# Nanobody changes against the endodeoxyribonuclease RusA

The target was crossover junction endodeoxyribonuclease RusA: MIHLTLPYPPTVNHYWGTAGKRRYIKPDGIKFRNAVVAIVLQNKADKKLSERVMVDIKAYMPDRRKRDLDNINKAIFDALIHSGVILDDEQIDVLHSERKEVIKGGRIELSISKLGA

The starting nanobody, numbered sequentially rather than by an antibody scheme: QVQLQQSGGGLVQAGGSLRLSCAASGRLSDLKVVGWFRQAPGKEREFVGGIRWRRDYTTYADSVRGRFTISRDDAKATVYLQMNSLKPEDTAVYYCATSPRGYIPLRYPDYDIWGQGTQVTVSS

Structure prediction before any mutation:
Amino acid sequence: MIHLTLPYPPTVNHYWGTAGKRRYIKPDGIKFRNAVVAIVLQNKADKKLSERVMVDIKAYMPDRRKRDLDNINKAIFDALIHSGVILDDEQIDVLHSERKEVIKGGRIELSISKLGA
Amino acid sequence: QVQLQQSGGGLVQAGGSLRLSCAASGRLSDLKVVGWFRQAPGKEREFVGGIRWRRDYTTYADSVRGRFTISRDDAKATVYLQMNSLKPEDTAVYYCATSPRGYIPLRYPDYDIWGQGTQVTVSS
């Protein structure tokens, strides 16, 4: 089981942009990705898991605004792949998400568990 | 564009079995995940189990593990919930639902399209 504490990700609109037919990563997205890489390396969590996994996300919200928990998943999965925790988001069979209390700036508590056989 | 039609359900004595069906129609290329939820009066919909269609992977809530089994029939585009060793606490309206995600969400708000619901009543 891998446990990581991550910063709260930027919104989808501040993570990716489009230029014609191409999709690119915006500065806030790059900043988030780089923070996750540093955290993964510090925790020696770059395991390149190839197994099927369950992901557990506890999201400490950055404010009291109404926010859909689903909005953060794509950014988190992108960063997990980029940082070398997992290889492909197709490995994720199950996602558990839980909204937690508001804290300044928000926070993500993440657990990744291997699924059997 | 997927549509879900449920069937099965009814009244059964404790220890009995029922099989629920969830038939999908419409744009079946969008059918990736089917979840089963149930709702007792005054409670939120709770996850019962789910299947990743393409990988034939199933998962279950702890309360039903070992008693309920999810299966599918690709030719009929139908998912089944086989419920064995039924208990009075299994009494609820059961729903099937789809999600466009490639993984099985455990939260009901992450599902987009819902079947109409089927009452299951387990008498003691």

All structures and outcomes here are computed predictions, not measurements, and real binding may differ.

## 1. Y57F

Once Y57F was adopted, the binder was predicted to bind more tightly. Y57, in CDR2, had rested against target D93 and V94; phenylalanine kept both contacts and also reached target L115. Removing the hydroxyl probably suited the ring to this partly nonpolar patch. The mutant became the parent, the design on which further changes were made.

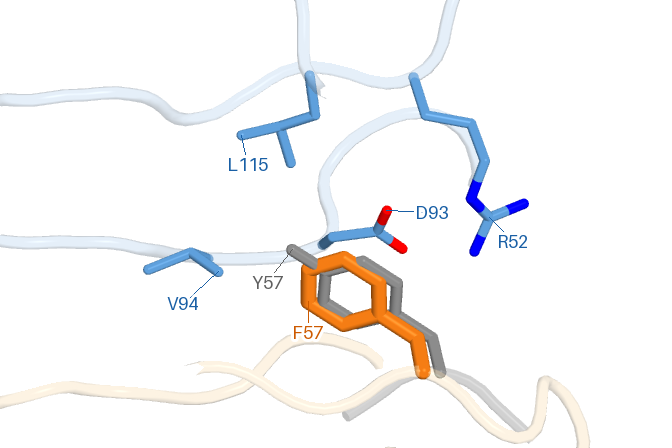
Y57F, with the old side chain gray, the new one orange, and target R52, D93, V94 and L115 blue. Dashes in these pictures mark polar contacts in a single prediction; the text counts only contacts that most of the models share.

## 2. G102N

The G102N mutant's affinity was estimated to be close to the parent's. In CDR3, G102 had only grazed target I92, and asparagine brushed I92 and E90, while binder F57 gained contact with target R52. The added amide formed no hydrogen bond to the target, which may explain its lack of effect. The parent was retained.

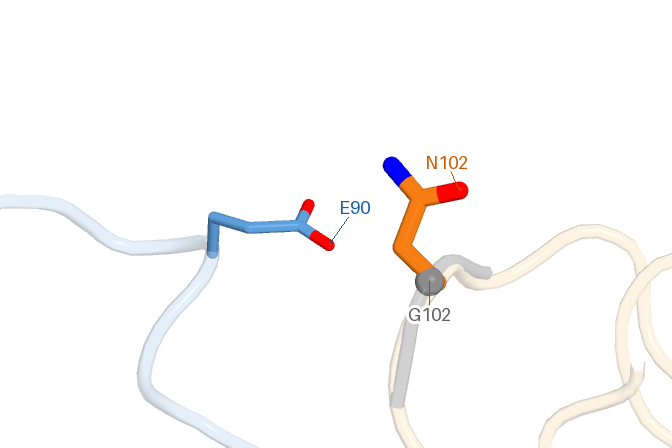
G102N beside target E90.

## 3. I104H

Modeling suggested that I104H greatly loosened binding relative to the parent. The backbone of I104, in CDR3, had hydrogen-bonded to the backbones of target D93 and L95, pairing with the edge of a strand. The mutant could not be placed reliably on the target and was dropped. Histidine can make the same backbone bonds, so the branched aliphatic side chain may have helped hold the loop in position.

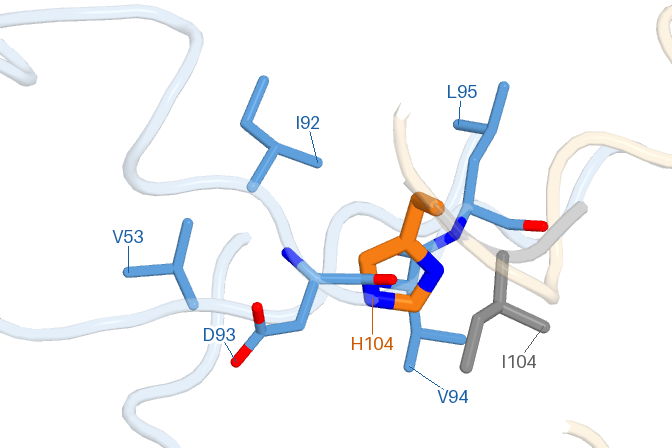
I104H overlaid on the parent's pose, with target V53 and I92 to L95.

## 4. R107H

With R107H applied, predicted binding was reduced. R107, in CDR3, had formed a salt bridge with target D68 and lain against L69 and S97. Histidine kept only a glancing contact with S97, and binder Y103 lost its hydrogen bond to target N73. The shorter, mostly neutral side chain probably could not span this surface, and arginine stayed.

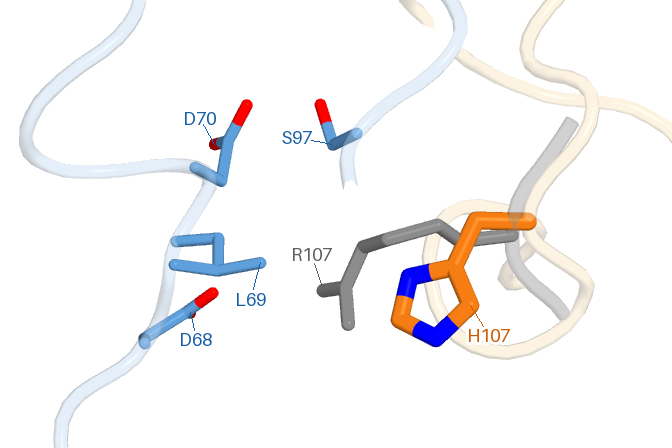
R107H with target D68, L69, D70 and S97.

## 5. R55Y

Against the target, R55Y made for an essentially unchanged binder in the prediction. R55, in CDR2, had formed a salt bridge with target E90 but also pressed against the positively charged target R52. Tyrosine kept the latter contact and hydrogen-bonded to E90. Losing an attraction and a repulsion together may have balanced out, and the change was not kept.

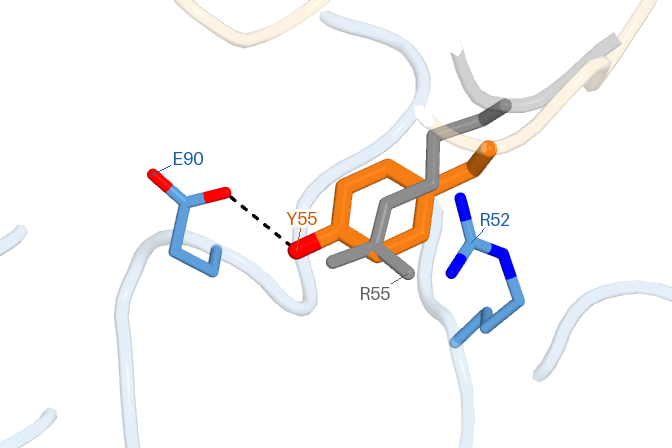
R55Y with target R52 and E90.

## 6. P105F

As for P105F, predicted binding suffered. P105, in CDR3, had just brushed target L95, and phenylalanine settled against it. Binder R101, L106 and R107 gained contacts with target D70, M54 and H96, respectively. However, binder F57 and T59 both lost contact with target V94, and binder Y103 lost its hydrogen bond to target N73. The bulky ring may have shifted the binder at CDR2's expense. The parent stood.

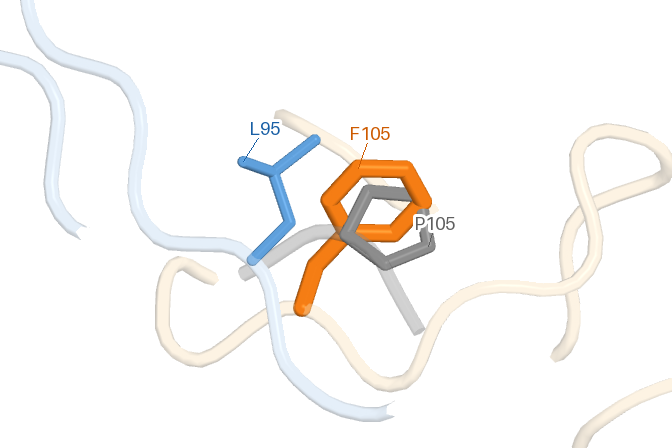
P105F beside target L95.

## 7. Y103R

Once Y103R was introduced, the binder was expected to bind far more loosely. Y103, in CDR3, had nestled among target F77, I92, D93 and L95 and hydrogen-bonded to N73. The mutant yielded no dependable complex and was discarded. This largely hydrophobic site probably suited an aromatic ring much better than a charged group, even with an aspartate nearby.

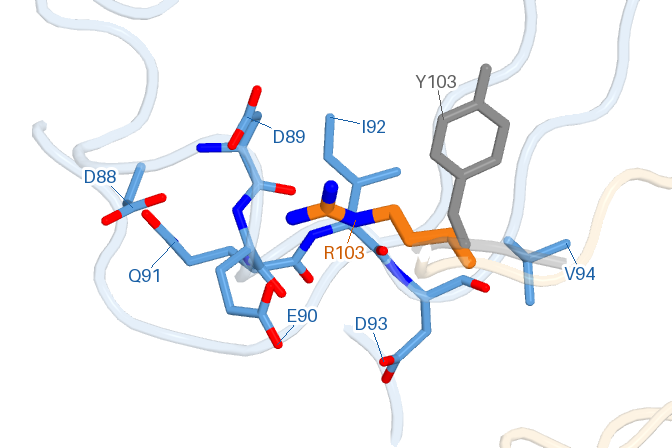
Y103R overlaid on the parent's pose, with target D88 to V94.

## 8. I104F

The I104F mutant's affinity was estimated to be far below the parent's. Where I104 had paired with the backbone of target D93 and L95, the mutant's placement was too uncertain to assign contacts. Since a nonpolar ring fared poorly, as histidine had, size or shape probably mattered beyond hydrophobicity alone. Isoleucine stayed.

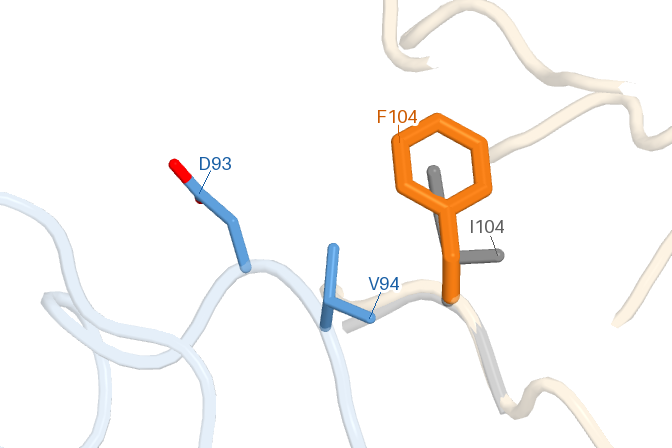
I104F with target D93 and V94.

## 9. F57H

Modeling suggested that F57H loosened binding sharply. F57 had covered target D93, V94 and L115, whereas the histidine mutant had no trustworthy binding position and was dropped. Together with phenylalanine's advantage over tyrosine, this suggested that the patch favored a nonpolar ring.

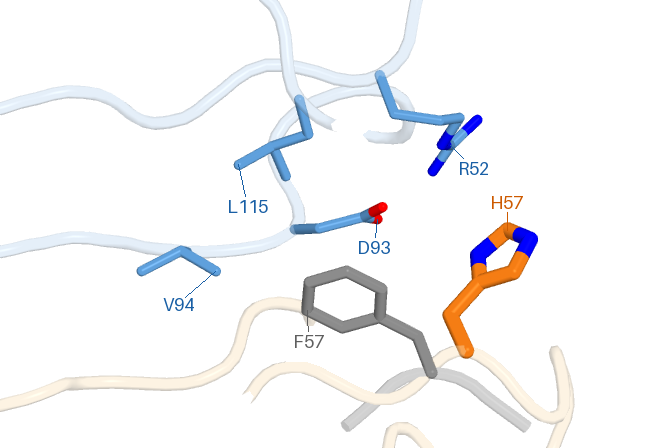
F57H with target R52, D93, V94 and L115.

## 10. R107K

With R107K applied, computed binding was greatly reduced. Arginine had bridged to target D68 and touched L69 and S97, but lysine gave no reliable complex and was not kept. Positive charge alone thus seemed insufficient. Arginine's reach and broad guanidinium group, which neither lysine nor histidine matches, may have been what the site required.

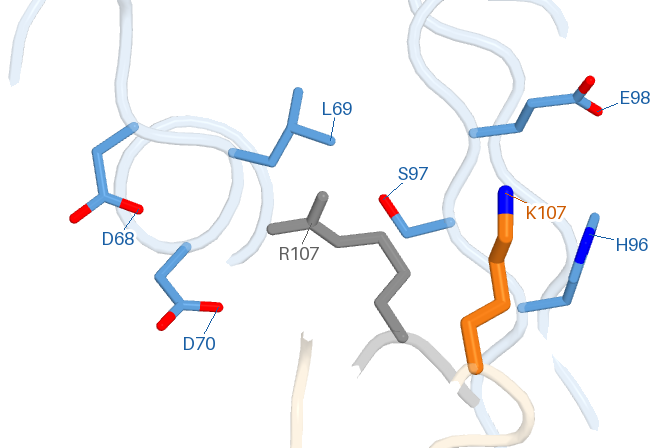
R107K with target D68 to D70 and H96 to E98.

## 11. P105Q

P105Q made for a better binder in the prediction and was carried into the parent. Proline had grazed target L95, and glutamine lightly touched both L95 and D70. These faint contacts did not explain the gain, though a flexible polar residue may have fitted the loop better than proline or phenylalanine. Binder Y103 lost its hydrogen bond to target N73 here too, so that bond appeared dispensable.

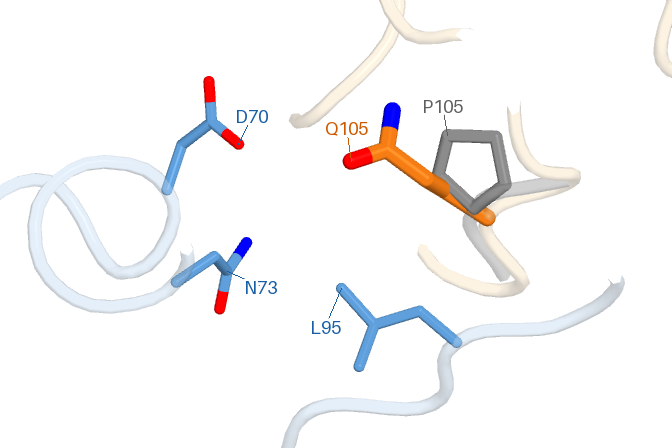
P105Q with target D70, N73 and L95.

## 12. R55Y

As for R55Y on the new parent, predicted binding was again about the same. Tyrosine replaced the salt bridge to target E90 with a hydrogen bond and close packing, and it touched target R52 without repelling it. Binder R54 formed its own salt bridge to E90, possibly compensating. The parent kept R55.

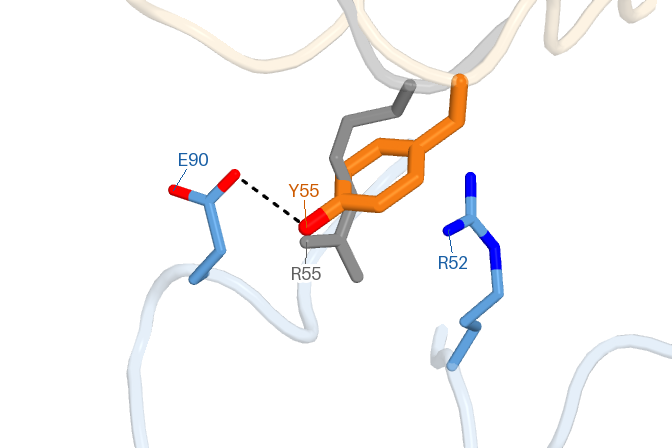
R55Y beside target R52 and E90.

## 13. R52H

Once R52H was introduced, the binder was predicted to bind more loosely. Binder R52, in CDR2, had formed salt bridges with target E90 and D93, hydrogen-bonded to the E90 backbone and leaned on D93, although it lay near the target's own R52. Histidine made no lasting contact. Binder R55 gained a salt bridge to target D93, apparently too little to compensate, and binder R107 came near the like-charged target R99. The change was dropped.

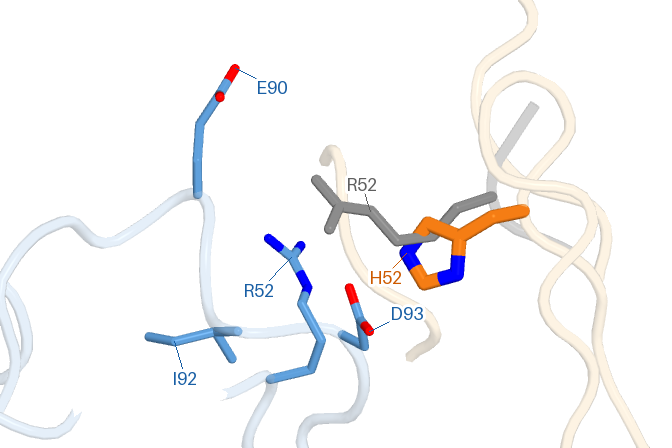
Binder R52H with target R52, E90, I92 and D93.

## 14. Y103R

On the newer parent, the Y103R mutant's affinity was again estimated to be far lower, and no reliable complex emerged. Y103 no longer bonded to target N73 in this parent but still sat among target F77, I92, D93 and L95. That pointed to the ring's packing as its main contribution, and tyrosine stayed.

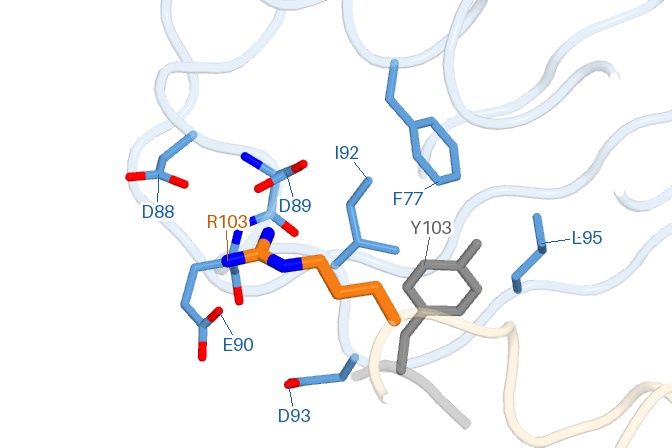
Y103R overlaid on the parent's pose, with target residues including F77, I92, D93 and L95.

## 15. R52L

The modeled complex suggested that R52L left binding about unchanged. Leucine gave up arginine's salt bridges and hydrogen bond but escaped the repulsion from target R52 and, unlike histidine, still rested on target D93. Binder R54 and R55 both bridged to D93, and R54 took over the hydrogen bond to the target E90 backbone. Meanwhile, R55 lost its bridge to E90, and binder T59 left target V94. Retained packing and help from neighboring arginines may explain why leucine was tolerated. The parent was retained.

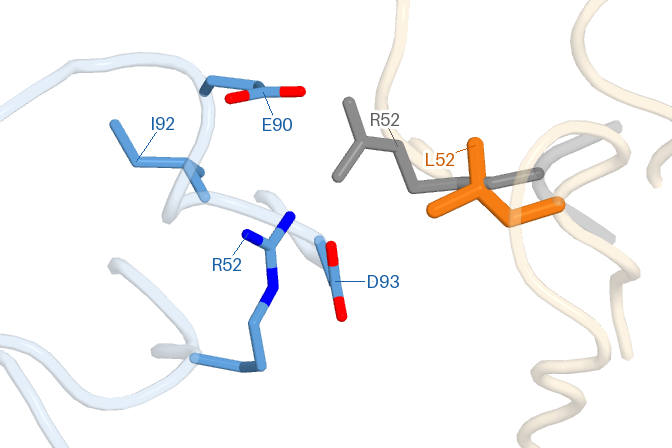
Binder R52L with target R52, E90, I92 and D93.

## 16. P109E

With P109E applied, predicted binding was enhanced, and the change was kept. Neither proline nor glutamate at this CDR3 position made a lasting contact with the target. The only new interaction put binder R107 near the like-charged target R99, so the contacts did not account for the gain. An indirect effect on loop shape was possible.

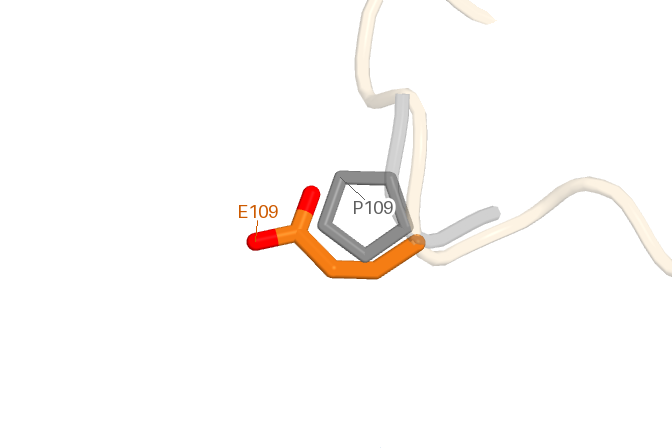
P109E, with no target residue close enough to be drawn.

## The best design

The best design, Y57F+P105Q+P109E, was predicted to bind far better than the starting nanobody, although confidence in its modeled interface was only moderate.

Its sequence was: QVQLQQSGGGLVQAGGSLRLSCAASGRLSDLKVVGWFRQAPGKEREFVGGIRWRRDFTTYADSVRGRFTISRDDAKATVYLQMNSLKPEDTAVYYCATSPRGYIQLRYEDYDIWGQGTQVTVSS

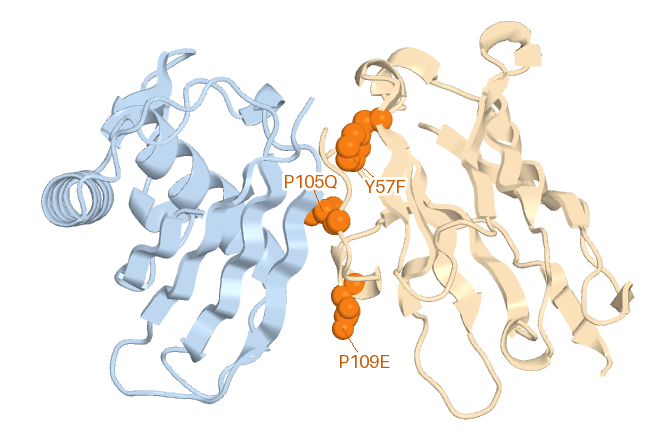
The whole complex, with the target pale blue, the binder pale orange and the Y57F+P105Q+P109E side chains as orange spheres.

## What the predictions favored

The predictions favored a CDR3 paired with the target's strand edge, with the backbone of binder I104 bonded to target D93 and L95, and that of L106 to L95. Around this pairing, they favored isoleucine at 104, an aromatic ring at 103 against target F77, I92 and L95, and arginine at 107 across target L69 and S97. Glutamine at 105 and glutamate at 109 both did better than proline despite little or no direct contact.

In CDR2, they favored a nonpolar ring at 57 against target V94 and L115. Binder R52 and R55 engaged the acidic target E90 and D93, with some latitude: leucine at 52 or tyrosine at 55 was tolerated while other arginines remained nearby.

The changes to avoid, by these predictions, were rings at 104, arginine at 103, phenylalanine at 105, histidine at 52, 57 or 107, and even the charge-preserving lysine at 107.